Target: the TonB C-terminal domain-containing protein from Chitinophagaceae bacterium, MKRQKLKRPPVQHRTRKVGELVEAVHQWPEFPGGGDVFMKYLDKVGKDVGEFLPKGVTKAYVQVEFIVDKDGVPVNFKILKGVKEGEELEDELIIRMEDMGTWKPALLHGKPVAKKMIQTITVEKP

Starting binder: QRKAIILVEKRRSPNTGKFYFFVQVEYIDPDDDDQPGPMFKFKDKKEFEEITNETGDFSENVVKEILKKAEELKNQ

Modelled complex:
Amino acid sequence: MKRQKLKRPPVQHRTRKVGELVEAVHQWPEFPGGGDVFMKYLDKVGKDVGEFLPKGVTKAYVQVEFIVDKDGVPVNFKILKGVKEGEELEDELIIRMEDMGTWKPALLHGKPVAKKMIQTITVEKP
Amino acid sequence: QRKAIILVEKRRSPNTGKFYFFVQVEYIDPDDDDQPGPMFKFKDKKEFEEITNETGDFSENVVKEILKKAEELKNQ
């Protein structure tokens, strides 16, 4: 039972100017190791951050926007749909997603371009 | 009524060996700024409905199309 919630210090996340975003690409960004490896990574992240779910919440679906820039770096993370009183959960999720490493960037006519991604992540208490 | 490109793939989970559906939605709407749709996965209809009720701003047509594609893949 919490009588008073202490304020966390702000967490700084990776922000970058990304230039022009394109609507359609010939090749979508690819996580290192491919799409199945990405889903495995997200399953682990969702379980690892489950301990930060607010009291009384055992499962949540969090929607995260980010950009894979033309160098393949995941930047500009934004929570589109989060969890009530889930600020700590959301920060911990972004921290781990920033650790994804370098993607293969999206390609338009063979040229690397920045692409916005929206990913839904299942978060569960262990 | 937004136009959407919808990809649904039947994939095998490396963690459990069981099948799941991967969904990728990209909206095409000449009247709005370029808006990517969400990517998500689900193993069954219950999970799909949980996700779409909680996070997705999906039109009824997009929801129906995703389910239709998943049913076609399930029967393969």

The structures and binding effects described here are all model predictions, not experimental findings.

## Mutant 1: N15→Q

The first mutation lengthens a loop side chain on the binder by one carbon unit and keeps its amide. In the starting design, binder N15 hydrogen-bonds to D43 of the target.

Mutant N15→Q; the target binding is predicted to be preserved, and the starting design stays the current lead. Q15 lets go of D43 and instead hydrogen-bonds to and packs against target K40. One polar contact replaces another, which probably explains the even result.

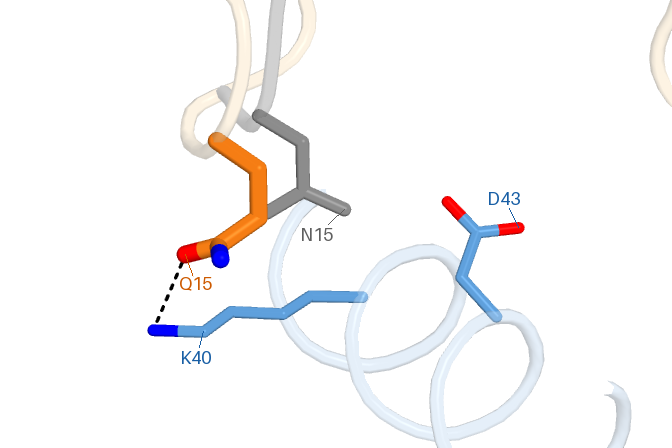
Close-up of N15→Q, with the old side chain in gray, the new one in orange and target residues K40 and D43 in blue. Each close-up shows one of several predicted models, with close polar atoms joined by dashes; some don't hold up in repeat predictions, and the text doesn't count them.

## Mutant 2: R11→Y

Residue 11 sits on the binder's first strand. As arginine it makes only marginal contact with G35, D36 and M39 of the target.

For this binder, R11→Y helps binding by a clear margin in the model, and the mutation is carried forward into a new current lead. Y11 now packs against G35, D36 and M39. The pose also shifts: binder F22 reaches F38, binder K41 reaches L42, and binder E47 comes near E124, an unhelpful pairing of like charges. The likely reason for the gain is that a broad aromatic ring covers this patch better than a loosely placed charged chain.

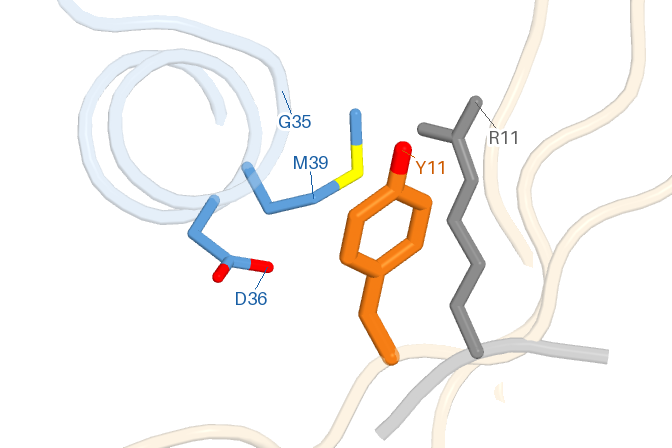
Close-up of R11→Y with target residues G35, D36 and M39.

## Mutant 3: K41→E

Binder K41, on strand 3, forms a salt bridge with target D43 and packs against M39 and L42. This mutation swaps its positive charge for a negative one.

Versus the current lead, K41→E is predicted to bind far worse, so K41 stays. The model finds no placement it trusts for this variant, so there are no new contacts to read. The probable problem is charge: glutamate would face D43 with the same sign, turning an attraction into a repulsion.

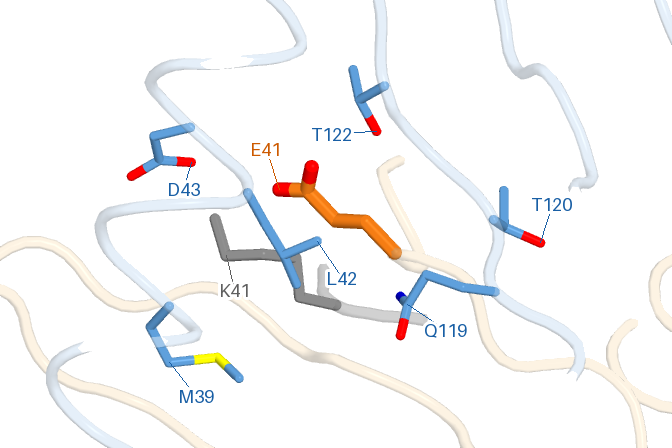
Close-up of K41→E, the variant laid onto the earlier design's pose, with target residues M39, L42, D43, Q119, T120 and T122.

## Mutant 4: Y11→S

Here the tyrosine at binder position 11, which packs against G35, D36 and M39 of the target, becomes a small serine.

Y11→S is likely a setback, a plain one by the model's estimate, and the current lead keeps its tyrosine. S11 hydrogen-bonds to D36, but the packing on all three target residues is gone and the pose moves. One polar contact from a small side chain probably can't repay the loss of an aromatic surface.

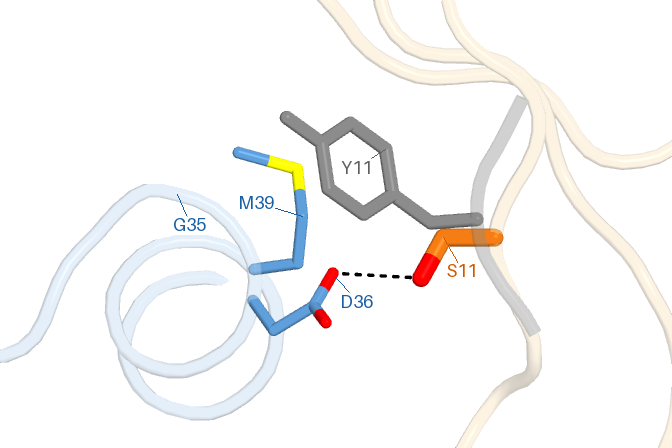
Close-up of Y11→S with target residues G35, D36 and M39.

## Mutant 5: D34→Y

Binder D34 lies in a loop, where its backbone hydrogen-bonds to target E23. The mutation replaces a small acid with a large aromatic.

Predicted affinity for the D34→Y variant stays about the same, and the current lead is unchanged. Y34 packs against E23 and A24, while the backbone hydrogen bond is no longer seen. The new packing may simply offset that loss.

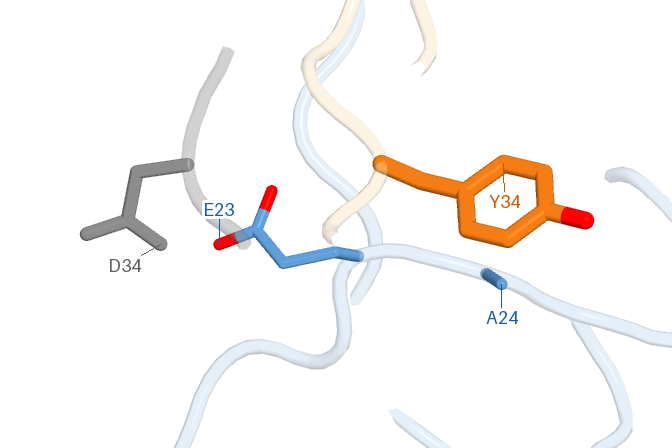
Close-up of D34→Y, the old binder laid onto the new pose, with target residues E23 and A24.

## Mutant 6: E47→K

Binder E47, on the first helix, has mixed surroundings on the target: a salt bridge with K59, packing against Y61, and the like charge of E124 nearby. The mutation reverses its charge.

For the E47→K variant, we'd expect binding to be far weaker than the current lead's, and E47 is retained. The predicted pose is too uncertain to yield contacts. Lysine would ease the tension with E124, but it would also give up the salt bridge and set two positive charges against each other at K59, which is the likelier source of trouble.

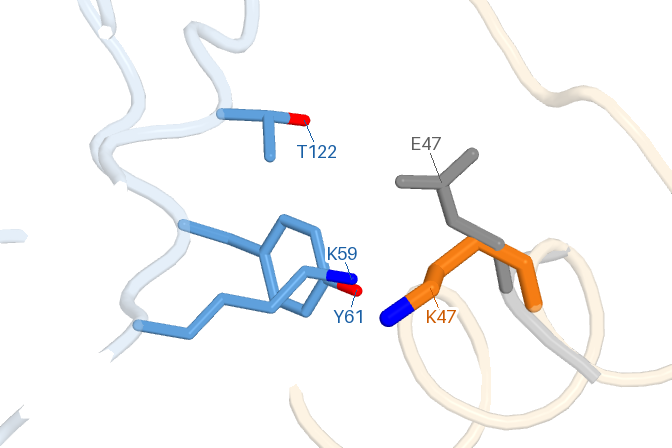
Close-up of E47→K, the variant laid onto the earlier design's pose, with target residues K59, Y61 and T122.

## Mutant 7: F22→V with E47→D

Two mutations arrive together. Binder F22, on strand 2, packs against target F38 and M39. Binder E47 holds K59 and Y61, with E124 close by. Both side chains get smaller, and the second keeps its negative charge.

Mutant F22→V, E47→D; the target binding is predicted to be diminished, clearly though not drastically, and neither mutation is kept. V22 still touches M39 but loses F38, and D47 has no lasting contact with the target. The pose shifts too: binder Q35 gains a hydrogen bond to K116, while Y11 loses M39, binder M39 loses target M117, and K41 loses L42. Shorter side chains probably reach less of the target, but this pair can't show which mutation costs more.

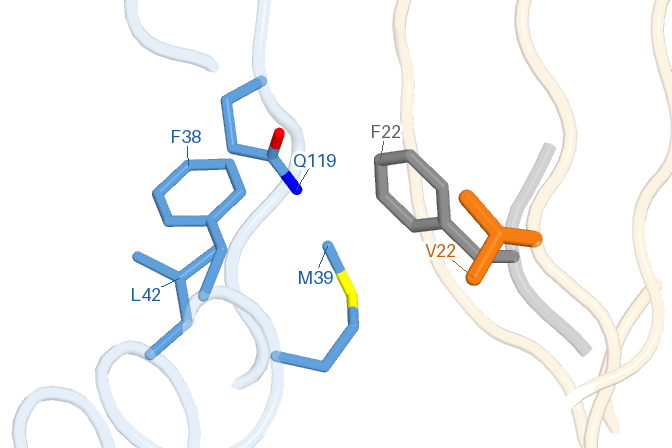
Close-up of F22→V with target residues F38, M39, L42 and Q119.

## Mutant 8: E47→L

Position 47 changes again, this time alone. The glutamate that pairs with K59, packs against Y61 and sits near E124 becomes a leucine, similar in size but greasy.

For this binder, E47→L is predicted to hinder binding severely, and the current lead stands. Again no reliable pose emerges, so the contacts can't explain the result directly. A plausible reading is that a nonpolar side chain is poorly suited to a spot between the charges of K59 and E124.

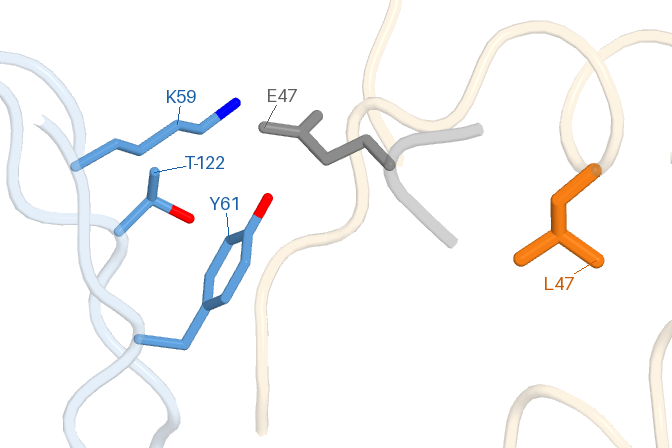
Close-up of E47→L, the variant laid onto the earlier design's pose, with target residues K59, Y61 and T122.

## Mutant 9: Y11→F with F40→Y

This pair removes a hydroxyl at one binder position and adds one at another. Y11 packs against G35, D36 and M39 of the target; F40, on strand 3, packs against T120.

Versus the current lead, Y11→F with F40→Y is predicted to bind far worse, and both positions stay as they were. The model has no confidence in how this variant docks, so neither new side chain has contacts to report. On this evidence alone, the loss can't be assigned to either mutation.

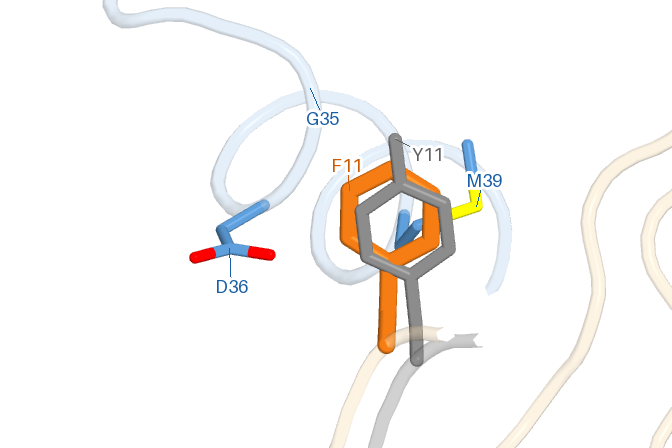
Close-up of Y11→F with target residues G35, D36 and M39.

## Mutant 10: F40→Y

Now the strand 3 mutation stands alone: F40, which packs against target T120, gains a hydroxyl while Y11 remains.

F40→Y is likely a setback, and a large one in the model, so phenylalanine stays. This mutation is enough by itself to produce a loss of the size seen in the pair. With no dependable pose, the contacts don't say why; perhaps the added polar group is poorly tolerated here.

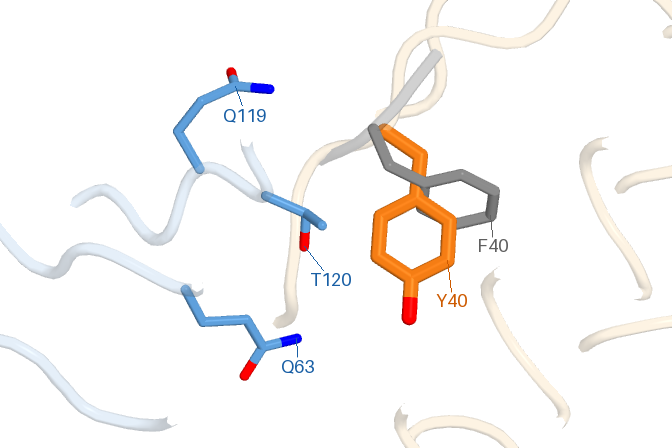
Close-up of F40→Y with target residues Q63, Q119 and T120.

## Mutant 11: P38→Y with K41→R

Both mutations fall on the binder's strand 3. P38 only grazes Q63 and I118 of the target. K41 pairs with D43 and packs against M39 and L42, and arginine preserves its positive charge.

Predicted affinity for the P38→Y, K41→R variant goes up by a wide margin, and the two mutations together define a new current lead. Y38 packs against I118. R41 keeps the salt bridge with D43 and the packing on L42, and its side chain adds a hydrogen bond to the backbone of target M39. With a shift in pose, binder E26 hydrogen-bonds to W28, D34 forms a salt bridge with K116, and the backbone of Q35 hydrogen-bonds to K115, while E50 loses its salt bridge with K59. More aromatic surface and a retained positive charge both fit the gain, but their shares can't be separated.

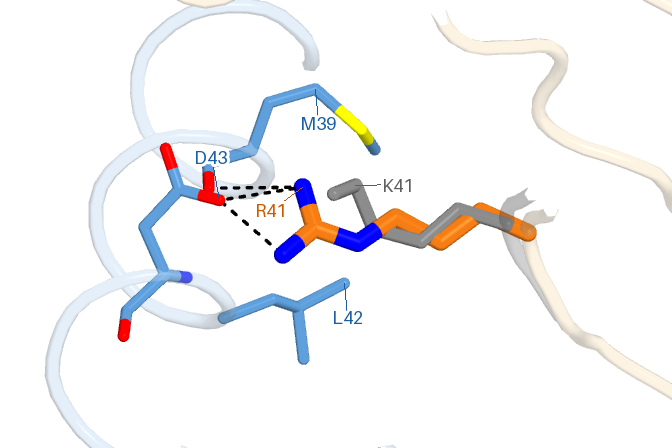
Close-up of K41→R with target residues M39, L42 and D43.

## Mutant 12: R41→K with E47→G

One mutation returns binder position 41 to lysine, giving up an arginine that bonds to the backbone of M39, packs against L42 and pairs with D43. The other strips E47 of its side chain, and with it the contacts to K59 and Y61.

For the R41→K, E47→G variant, we'd expect binding to be far weaker than the current lead's, so both residues are kept. No trustworthy pose is available. Glycine can't supply the charge or the packing that E47 provides, which may matter, but the two mutations are not tested apart.

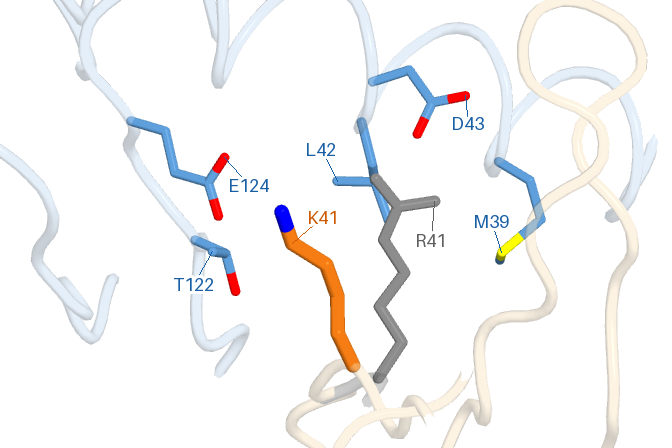
Close-up of R41→K, the variant laid onto the earlier design's pose, with target residues M39, L42, D43, T122 and E124.

## Mutant 13: E47→Q

Glutamine keeps the shape of E47 and drops its charge. The glutamate forms a salt bridge with target K59, packs against Y61 and lies near the like charge of E124.

Mutant E47→Q; the target binding is predicted to be preserved, and the current lead keeps its glutamate. Q47 still packs against Y61. As the pose shifts, binder E50 takes up a salt bridge with K59, and binder K43 no longer crowds that same lysine. The charge on E50 probably compensates for the one lost at 47.

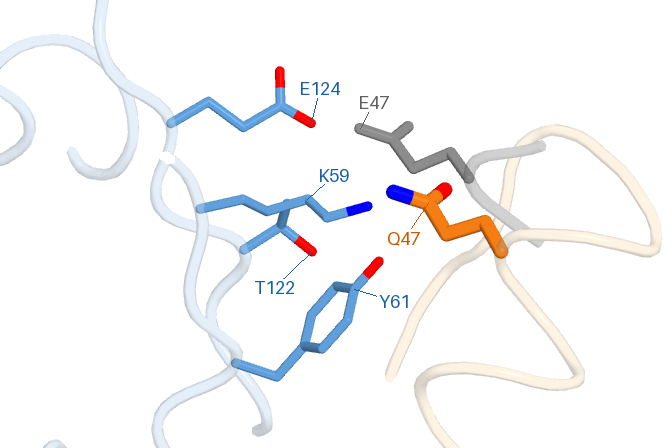
Close-up of E47→Q with target residues K59, Y61, T122 and E124.

## Mutant 14: Y11→F

The hydroxyl at binder position 11 is now removed on its own. In the current lead, Y11 packs against target M39.

For this binder, Y11→F is predicted to be binding-neutral, and tyrosine stays in place. F11 packs against G35, D36 and M39. The aromatic ring, rather than the hydroxyl, is probably what counts at this position.

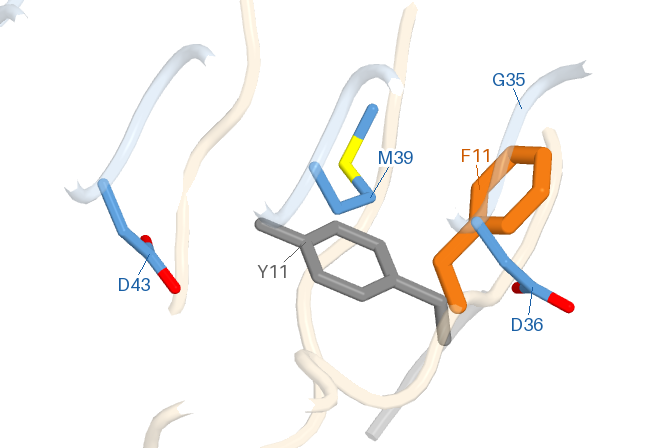
Close-up of Y11→F with target residues G35, D36, M39 and D43.

## Mutant 15: G37→L with M39→Q

Two more strand 3 positions change together. Binder G37 contacts the target only through backbone hydrogen bonds with K116 and I118. Binder M39 packs against W28, M117 and Q119, and its backbone bonds with I118, Q119 and T120.

Versus the current lead, G37→L with M39→Q is predicted to bind better, a plain gain, and the pair is carried forward as the new current lead. L37 packs against W28 and M117 while keeping its backbone bonds. Q39 loses its side-chain packing but keeps its backbone bonds as well. The pose shifts, and binder I5 and L7 now pack against W28. Added nonpolar surface around W28 is a likely contributor, though the pair doesn't show what each mutation does alone.

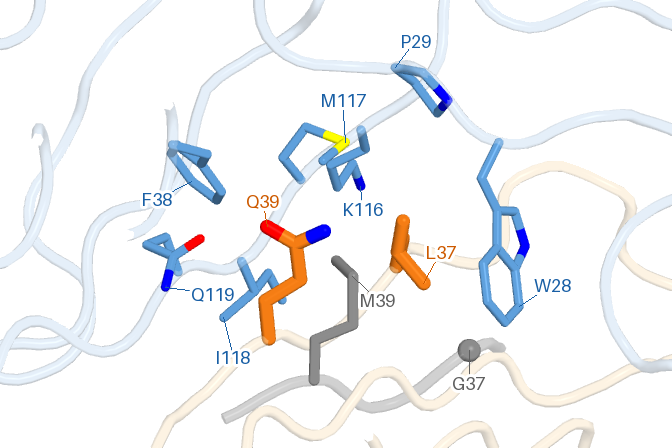
Close-up of M39→Q and G37→L with target residues W28, P29, F38, K116, M117, I118 and Q119.

## Mutant 16: L37→I with E47→D

Both mutations are conservative. Binder L37 packs against W28 and M117 and bonds through its backbone to K116 and I118. E47 pairs with K59 and packs against Y61, near E124.

L37→I with E47→D is likely a wash in the model, and the current lead stays as it is. I37 keeps those contacts and adds K115. D47 keeps the salt bridge and the packing, and hydrogen-bonds to Y61. With a shifted pose, binder E26 also picks up A24, K115 and the backbone of V25. Similar chemistry at both positions probably accounts for the similar result.

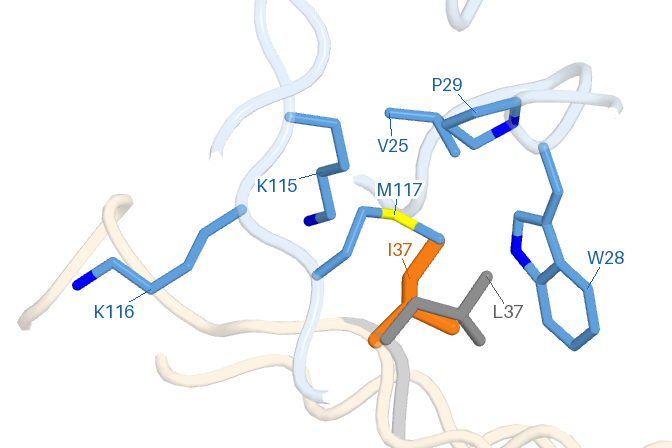
Close-up of L37→I with target residues V25, W28, P29, K115, K116 and M117.

## Mutant 17: D57→E with K69→A

Binder D57, in a loop, hydrogen-bonds to target Q63. K69, on the second helix, has no steady contact with the target.

Predicted affinity for the D57→E, K69→A variant stays about the same, so neither mutation is adopted. E57 keeps the hydrogen bond to Q63, and A69 touches nothing, as before. The pose moves somewhat, but little changes in the chemistry at either site.

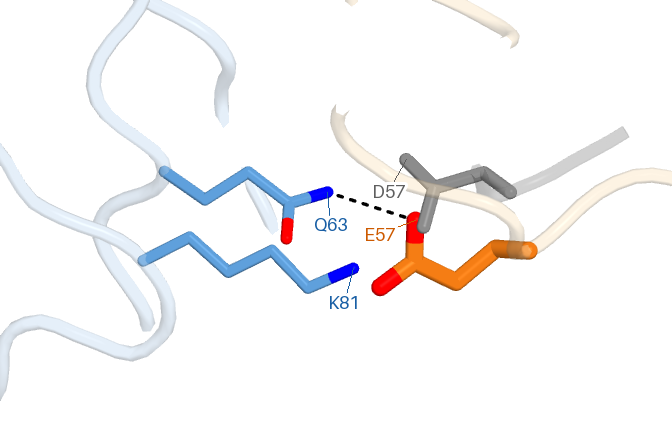
Close-up of D57→E with target residues Q63 and K81.

## What this target wants

The best design overall carries R11→Y, G37→L, P38→Y, M39→Q and K41→R, and is predicted to bind far better than the starting binder: QRKAIILVEKYRSPNTGKFYFFVQVEYIDPDDDDQPLYQFRFKDKKEFEEITNETGDFSENVVKEILKKAEELKNQ

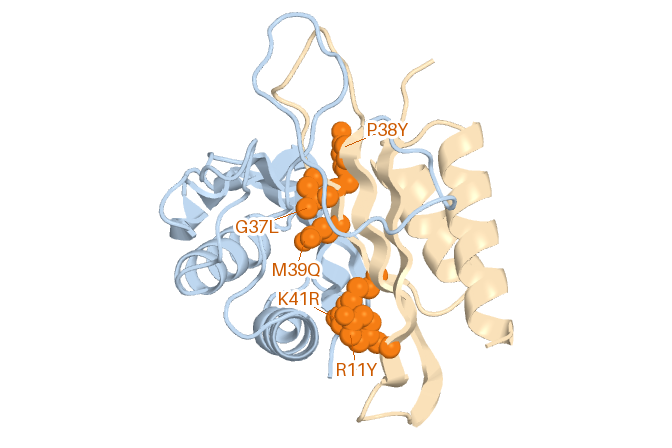
The whole final complex, with the target in pale blue, the binder in pale orange, and the side chains that differ from the start as orange spheres.

The predictions favor a binder that covers the target's nonpolar patches and matches its charges. Around target M39, position 11 wants an aromatic ring: tyrosine and phenylalanine score alike, while serine falls behind. F22 packs against F38 and M39 nearby, and trimming it to valine is risky, though that was tried only alongside a change at 47.

Position 41 wants a positive charge facing D43, and glutamate there should be avoided. Arginine arrives with Y38 in a strongly favored pair, so its edge over lysine is unproven. Y38 offers aromatic cover for I118. Position 40 should stay phenylalanine, since even an added hydroxyl is predicted to be costly.

W28 favors nonpolar company. Leucine at 37 suits it, and isoleucine appears equivalent, though each was tested with a partner mutation. The backbone bonds of strand 3 to K116, I118, Q119 and T120 are worth protecting.

On the helix, position 47 wants a polar side chain that can sit beside K59 and Y61. Glutamate and glutamine both serve; aspartate gives mixed results, always in pairs. Lysine and leucine are best avoided, and glycine is doubtful. Loop positions 15 and 34 tolerate change, so they are weaker places to look for gains.